Side-chain edits in an antibody Fv against dTDP-4-dehydrorhamnose 3,5-epimerase

The target was a bacterial dTDP-4-dehydrorhamnose 3,5-epimerase: MIKGVMLTPLSIVPVPEGDVLHAIRADSPGFRDFGEAYFSTVGHGRVKAWKRHRRMTLNIVVPVGEILFAIHDDREGSVSRGQTQSVILSRDNYRRLTVAPGLWMGFQGLEEGLNLLLNVADLMHDPAEADRLAPEAIAFDWETT

The starting binder was an antibody Fv: VH: QVQLQESGPGLVKPSETLSLTCTVSGFSVSKYFLHWVRQAPGKGLEWLGVINSLRKTYYNTPFTSRLTISVDTSKNQFSLKLSSVTAADTAVYYCARNVRIAFDHWGQGTLVTVSS VL: EIVLTQSPDFQSVTPKEKVTITCRASQSINILLHWYQQKPDQSPKLLIKHASSLESGIPSRFSGSGSGTDFTLTINSLEAEDAATYYCQQSTILPYTFGQGTKLEIK

Backbone model:
């Protein structure tokens, strides 16, 4: 397993009018601070890859749809350097994914309809803090059509 | 229609190199992760290794010194070579394609016997 | 390396019974667990991917469940043609690994 990747089980509270999907609390594992939160979508079979944050910790949940995440470790001196870890998140597999700084992340939408993630980051967005690579630059078994 | 087919000698002498080719149709070897899996008679499945779309390889730990996986895009084939074989390498060898991290298509398998 | 341990190794079953096969992972593998069916002298066939997603063309009597370390394959009403060996396989991280297999035979 890659150091800096953590999965925390989350609760869904049943309510007759509609369930409550817990996301993150200030005392939650993986929470460091609040900088910003945003939603991102990805269409069925579409890939958004690769992004690496130099300082930001990501806390990700998927309340709608199903998303395959790939986390790649290219850190100098890491015991897991060269490894890629796969994680699937959905409402039916409801967990928070925490990704430490320095790791590459990409993801692919698996559901036909809306695939929606929420990211709660510990820093505000700073373009100078993130690196990008084309999806093909790190080999991963994305579904192609 | 996606198809994979293993080919190669069915008998290999101890200490020699086992060499197999997987010929594929219905997809390009350059776009998929391509795997080899084997199964000794009466035993379970053993993952051997993979060659990815960037032609990088990863081999299961026991095979890192003996295994070579390669691809020939012009022939739409990929290959396995296993050096210094012993009787323990007698198995049915499968090639397989991986999609969304699951093996969705397998070749029919070819038995390789290591015997004097 | 992630070790997958299946239970039972062997089971003799009667048609129309419900059959449950388990797979336990040595570390959490999220839902990156897949089930394969292998009949004598045949290649493995993907039944279920991502713990619970039934592959196209697989009868609905097959189902999968679980996450983390504990997974189950269920055959809800066994048919004679389901006599086979079943394998679980993880793909969360390389090297990929298989369980040792569970052989089902019909009484």
């Amino acid at each position: 397993m890659i150091k800096g990747v953590m999965l925390t089980p989350l609760s869904i509270v049943p309510v007759p009018e509609g369930d409550v999907l817990h996301a993150i609390r200030a005392d939650s594992p993986g929470f460091r601070d609040f900088g910003e939160a945003y939603f991102s979508t990805v269409g069925h079979g579409r890939v958004k890859a690769w992004k690496r944050h130099r300082r930001m910790t990501l806390n990700i949940v998927v309340p709608v749809g199903e998303i395959l995440f790939a986390i790649h470790d290219d850190r100098e001196g890491s015991v897991s350097r060269g490894q890629t870890q796969s994680v699937i998140l959905s409402r039916d597999n409801y967990r928070r994914l925490t990704v430490a700084p320095g790791l590459w992340m990409g993801f692919q939408g698996l559901e036909e309809g809306l695939n929606l993630l929420l990211n709660v980051a510990d820093l505000m967005h700073d373009p100078a803090e993130a690196d990008r690579l084309a999806p093909e630059a790190i080999a991963f078994d994305w579904e192609t059509t | 229609q996606v198809q994979l087919q293993e080919s190669g000698p069915g008998l290999v002498k101890p200490s020699e190199t086992l060499s197999l080719t997987c010929t594929v149709s219905g997809f390009s070897v350059s776009k998929y992760f391509l795997h080899w899996v084997r199964q000794a008679p009466g035993k379970g499945l053993e993952w051997l290794g993979v060659i990815n779309s960037l032609r990088k390889t990863y081999y299961n730990t026991p095979f890192t010194s003996r295994l070579t996986i390669s691809v020939d895009t012009s022939k739409n084939q990929f290959s396995l070579k296993l050096s210094s074989v012993t009787a323990a390498d007698t198995a049915v060898y499968y090639c397989a394609r991986n999609v969304r991290i699951a093996f969705d298509h397998w070749g029919q398998g070819t038995l390789v016997t290591v015997s004097s | 390396e992630i070790v997958l341990t299946q239970s039972p190794d062997f089971q003799s079953v009667t048609p129309k019974e419900k059959v449950t096969i388990t797979c336990r992972a040595s570390q959490s593998i999220n839902i990156l667990l897949h089930w394969y069916q292998q009949k004598p002298d045949q290649s493995p066939k993907l039944l279920i991917k991502h713990a619970s997603s039934l592959e196209s063309g697989i009868p609905s009597r097959f189902s999968g469940s679980g996450s983390g370390t504990d997974f189950t394959l269920t055959i809800n009403s066994l048919e004679a043609e389901d006599a086979a060996t079943y394998y679980c396989q993880q793909s969360t991280i390389l090297p990929y690994t298989f369980g040792q297999g569970t052989k089902l035979e019909i009484k």

Binder residues carry the prefix H: (heavy chain) or L: (light chain) and are numbered sequentially along each chain; target residues have no prefix. All structures were computer models, and all effects on binding were predicted from them, not measured.

The site had two main parts. The heavy chain covered a target loop from Ile138 to Glu143, where H:Phe33 lay against Ala139, Phe140 and Asp141, and H:Arg100 formed a salt bridge with Glu143. The light chain met the strand from Ser86 to Ile88 through nonpolar packing and hydrogen bonds to its backbone. The starting design served as the first running best.

The first design combined H:Asn52Thr and H:Leu54Val, and its predicted grip on the target was far looser than before. Both original CDR-H2 residues had rested on Ala139, and the leucine had also reached Ile138. Threonine and valine branch close to the backbone and may have lacked that reach, but the variant could not be placed reliably on the target.

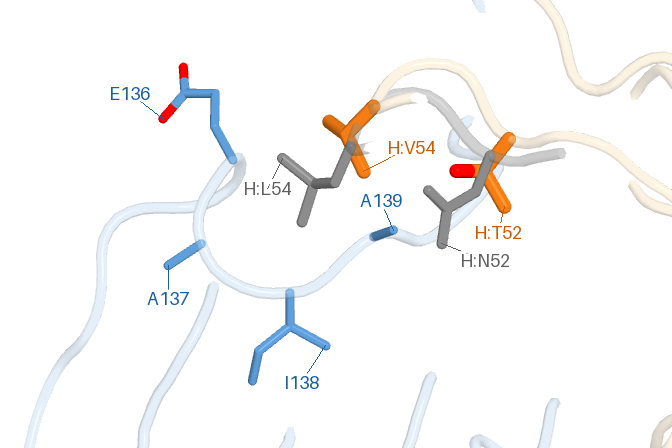
H:Asn52Thr and H:Leu54Val beside Ile138 and Ala139, with old side chains in gray, new ones in orange and target residues in blue. Throughout, dashed lines are the polar contacts of just the one model drawn; the text counts only contacts that most of the models share.

Following H:Tyr32Gly and H:Phe33Thr, the target was predicted to be bound far worse than by the running best. H:Tyr32 had only grazed Thr144, whereas H:Phe33 had spanned Ala139 to Asp141. No dependable complex emerged. Losing the phenyl surface and loosening CDR-H1 with glycine were both plausible causes.

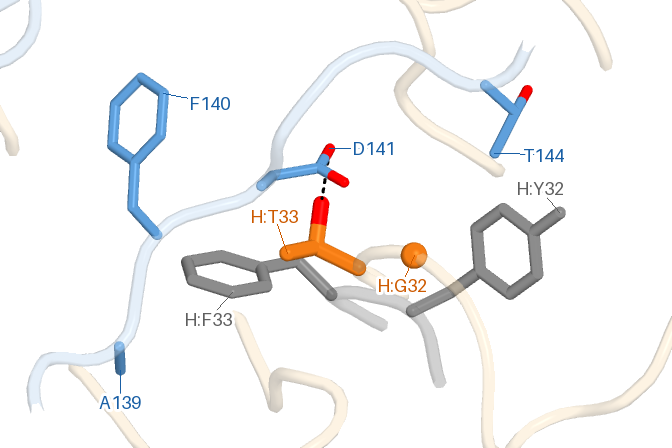
H:Tyr32Gly and H:Phe33Thr near Ala139, Phe140, Asp141 and Thr144.

H:Phe33Arg with L:Ile93Arg gave a far worse predicted binder. Flexible, charged side chains replaced the ring on the target loop and an isoleucine that had leaned on Met1 and Gln83. Burying those charges may have been costly, although the binding geometry was too uncertain to tell.

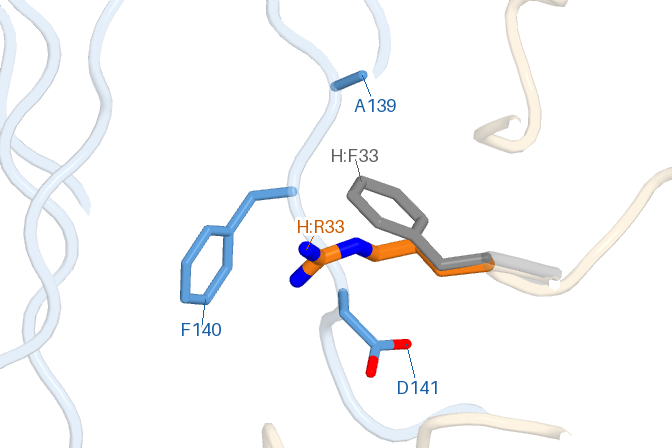
H:Phe33Arg near Ala139, Phe140 and Asp141, with the variant laid onto the earlier design's pose.

The H:Ile101Leu variant's modelled grip was looser than before. In CDR-H3, the isoleucine had made only glancing contact with Leu68, Ser86, Phe140 and Asp141. Leucine has the same size but different branching. With no trustworthy placement for the variant, the contacts did not explain the loss.

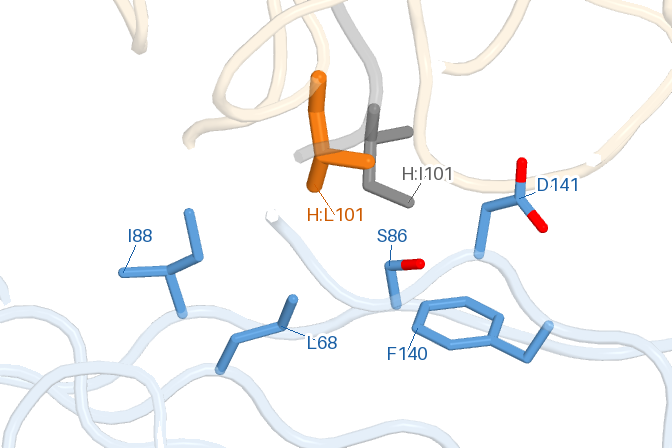
H:Ile101Leu among Leu68, Ser86, Phe140 and Asp141.

After L:Gln27Phe and L:Ile31Leu, computed binding was far worse than for the running best. L:Gln27 had merely brushed Met1, while L:Ile31 had fitted against Ile88 and Asn93. Either a changed fit there or the added ring could have disturbed CDR-L1; the model settled on no clear arrangement.

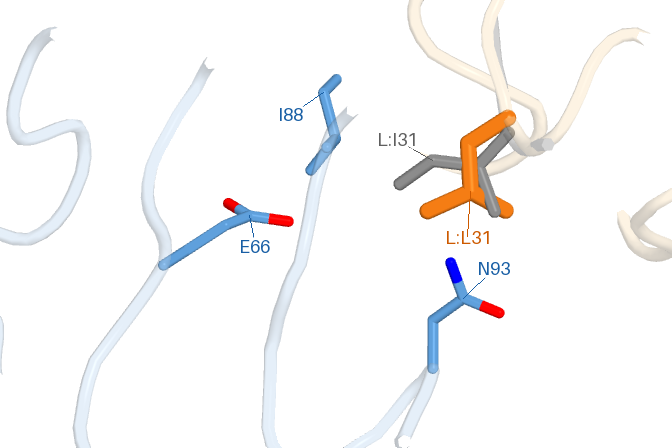
L:Ile31Leu near Glu66, Ile88 and Asn93.

H:Leu54Val with L:Gln27Leu made a far worse binder in the prediction, again without a reliable complex. Both designs containing H:Val54 had thus fared badly, which suggested that Ile138 and Ala139 needed leucine's reach, though neither tested the valine alone. The starting design remained the running best.

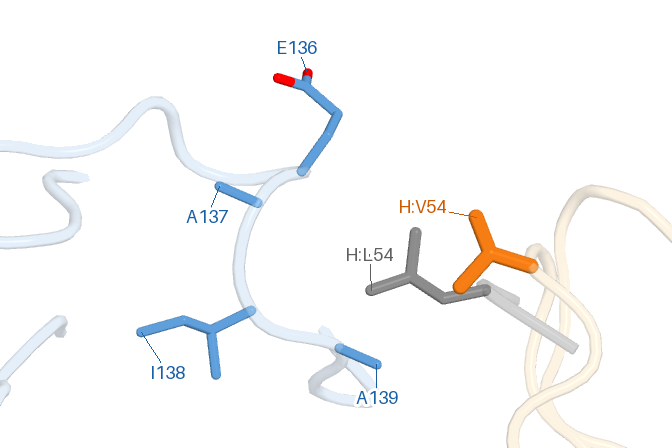
H:Leu54Val beside Ile138 and Ala139, with the variant laid onto the earlier design's pose.

With H:Ser53Tyr and L:Leu94Tyr, the predicted grip was far tighter than before. H:Ser53 had scarcely reached Ala139, but the tyrosine lay against it and hydrogen-bonded to the backbone of Phe140. L:Tyr94 turned a marginal contact with Gln83 into a hydrogen bond through its own backbone, and H:Tyr58 also settled against Gln83. The larger residues appeared to fill underused space, although their shares could not be separated. Both edits were carried forward.

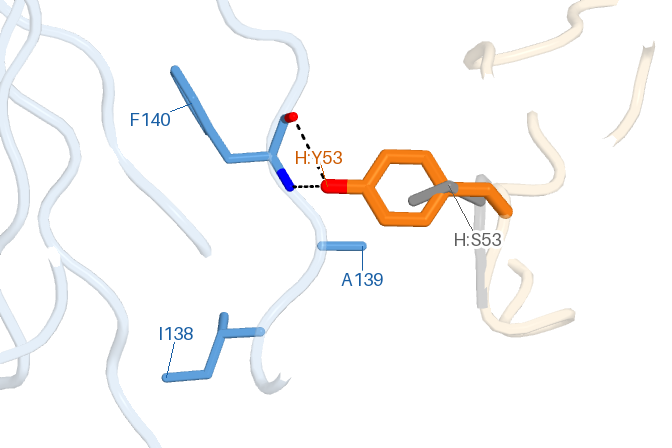
H:Ser53Tyr beside Ile138, Ala139 and Phe140.

Following H:Ile101Leu on this new background, the target was expected to be bound better than by the running best. By now the backbone of H:Ile101 had a hydrogen bond to Asp141. Leucine kept it and added packing against Phe140, while H:Arg100 gained a backbone hydrogen bond to Asp141 and H:Asn98 lost its packing there. Since the same edit had hurt earlier, the tyrosines had probably seated CDR-H3 where leucine's shape became useful. The edit was kept.

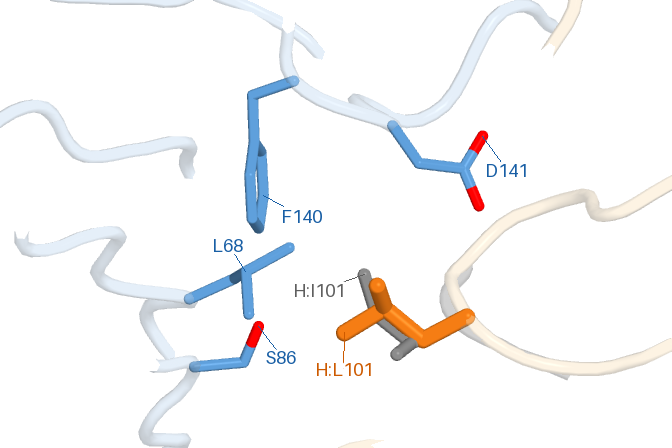
H:Ile101Leu near Leu68, Ser86, Phe140 and Asp141.

H:Asn98Ser with L:Ser53Lys yielded a better predicted binder. The smaller H:Ser98 hydrogen-bonded to Asp141, which asparagine had only skimmed. L:Ser53 had lacked a steady partner, whereas the long, positive lysine formed a salt bridge with Glu66. H:Val99 also gained packing on Glu143, and H:Arg100 traded a backbone hydrogen bond to Asp141 for a hydrogen bond to Gln108 and packing on Leu110. Each edit gave a target carboxylate a partner, so either could have helped, and both joined the running best.

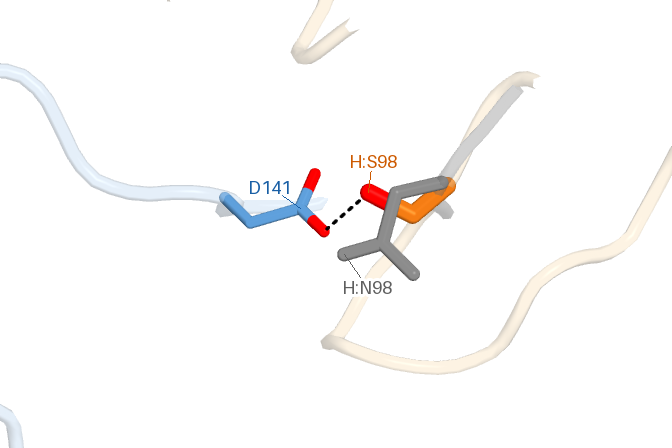
H:Asn98Ser beside Asp141.

The H:Val99Ile variant's computed grip was about as tight as before. Both residues rested against Glu143, and the extra carbon apparently found nothing further to cover. Valine was retained.

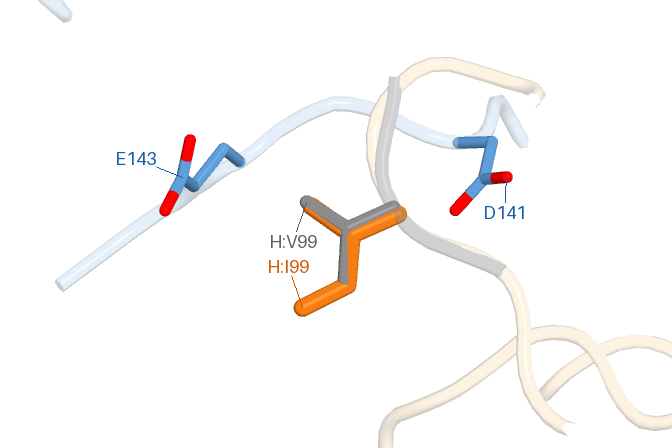
H:Val99Ile near Asp141 and Glu143.

Following H:Leu54Trp and L:His50Phe, modelled binding was worse than for the running best. Tryptophan stayed on Ala139 and gave up Ile138, instead packing against Glu136 and hydrogen-bonding to its backbone. L:Phe50 touched Ile88 as histidine had, and H:Tyr32 and H:Arg100 gained contacts. Losing the Ile138 contact or histidine's polarity may have outweighed these additions, but the contacts gave no clear answer.

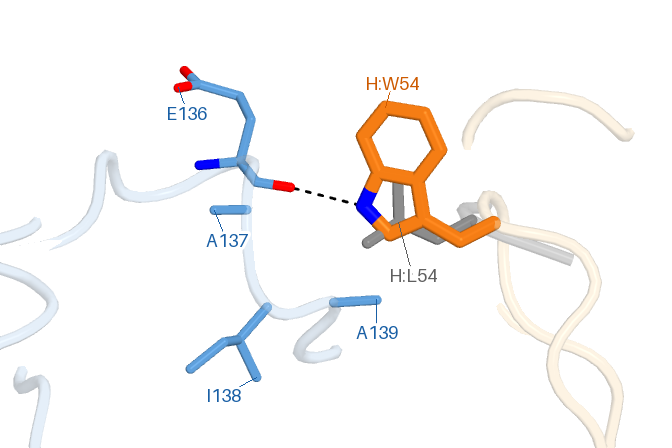
H:Leu54Trp beside Glu136, Ile138 and Ala139.

H:Ser98Asp with L:Asn30Asp produced a far worse predicted binder, with no credible bound arrangement. H:Ser98 had bonded to Asp141, which would probably repel another aspartate. L:Asn30 had nestled against Leu7 and Val87 and hydrogen-bonded to the Ile88 backbone. Aspartate keeps asparagine's shape but adds charge and lacks its hydrogen-bond donor, so it may have suited that spot poorly.

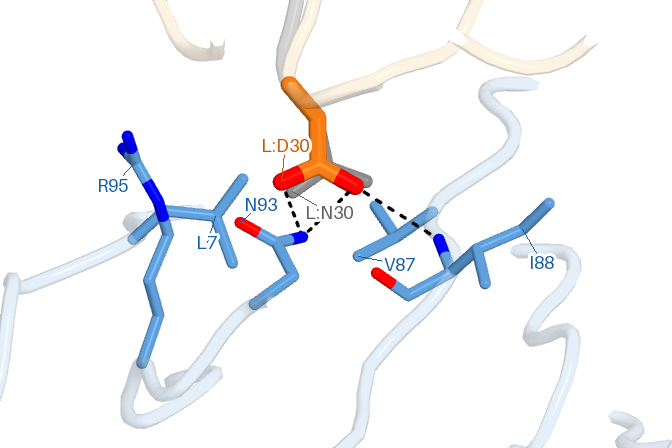
L:Asn30Asp among Leu7, Val87, Ile88 and Arg95.

With H:Phe33Asn and L:Ile93Glu, the expected grip was far looser than before. The binder shifted on the target. H:Asn33 hydrogen-bonded to Asp141 and the Trp142 backbone but no longer covered Ala139 and Phe140, and L:Glu93 exchanged packing on Met1 and Gln83 for a bond to the Met1 backbone. H:Asn52 and H:Tyr53 both left Ala139 for other contacts. The new polar bonds seemed unable to replace the lost nonpolar packing.

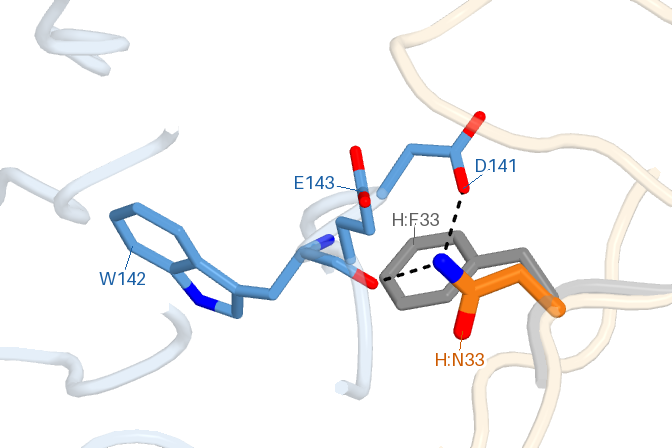
H:Phe33Asn near Asp141, Trp142 and Glu143, with the old binder laid onto the new pose.

After H:Tyr53Ile and H:Ser98Asn, the target was predicted to be held far less well than by the running best. Isoleucine, lacking the ring and hydroxyl, lost the bond to Phe140 and hardly met Ala139. The restored asparagine lost the bond to Asp141, and H:Val99 and H:Arg100 gave up their recently gained contacts. This supported a role for H:Tyr53 and H:Ser98 without isolating either.

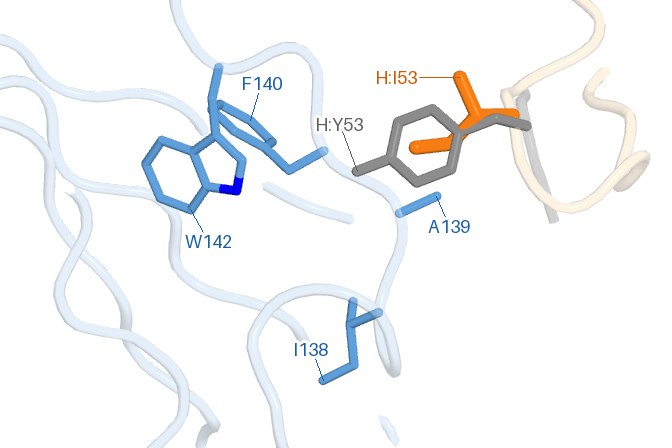
H:Tyr53Ile beside Ala139, Phe140 and Trp142.

L:Asn30Glu with L:Lys53Phe gave a far worse binder in the model. Glutamate stayed against Leu7 and formed a salt bridge with Arg95, but lost Val87 and the bond to the Ile88 backbone. Phenylalanine could not pair with Glu66 and found no lasting contact. The new salt bridge apparently did not make up for these losses.

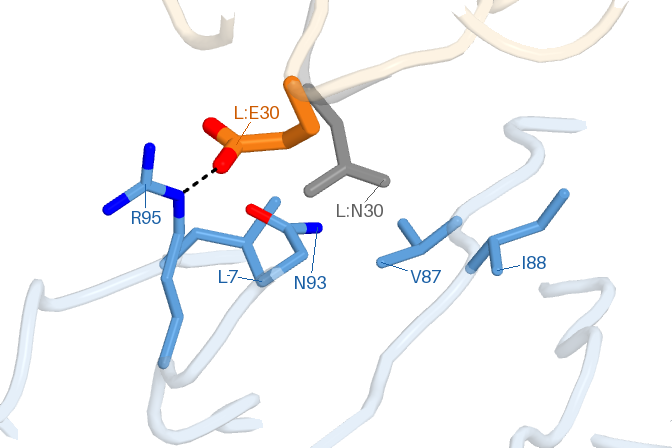
L:Asn30Glu among Leu7, Val87, Ile88 and Arg95.

The best design overall carried H:Ser53Tyr, H:Asn98Ser, H:Ile101Leu, L:Ser53Lys and L:Leu94Tyr. It was predicted to bind far better than the start, with a confidently modelled interface.

Its sequence was: VH: QVQLQESGPGLVKPSETLSLTCTVSGFSVSKYFLHWVRQAPGKGLEWLGVINYLRKTYYNTPFTSRLTISVDTSKNQFSLKLSSVTAADTAVYYCARSVRLAFDHWGQGTLVTVSS VL: EIVLTQSPDFQSVTPKEKVTITCRASQSINILLHWYQQKPDQSPKLLIKHASKLESGIPSRFSGSGSGTDFTLTINSLEAEDAATYYCQQSTIYPYTFGQGTKLEIK

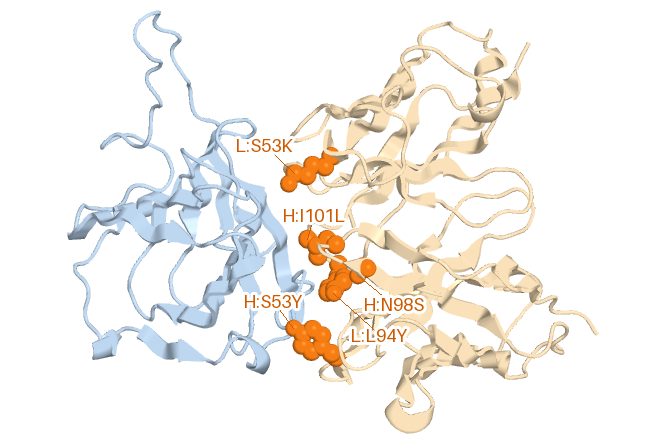
The final complex, with the target in pale blue, the binder in pale orange and side chains that differ from the start as orange spheres.

On the target loop, the predictions favored aromatic rings at H:Phe33 and H:Tyr53 over Ala139 and Phe140, flanked by H:Asn52 and by H:Leu54 against Ile138. Leucine at H:101 helped only once the two tyrosines were present. Near the acidic residues, they favored complementary partners: a small hydroxyl at H:98 for Asp141, and positive side chains at H:100 for Glu143 and at L:53 for Glu66. H:99 accepted valine or isoleucine. Along the strand, the favored design kept L:Asn30 and L:Thr92 bonded to the target backbone and L:Ile31 and L:Leu32 on Ile88, with L:Ile93 and L:Tyr94 at Gln83.

The predictions disfavored polar or charged replacements at H:33 and L:93, valine or tryptophan at H:54, and acids at H:98 or L:30, although all of these were tested in pairs of edits. Overall, they favored adding contacts at lightly engaged positions while leaving the existing packing and the hydrogen bonds to the target strand intact.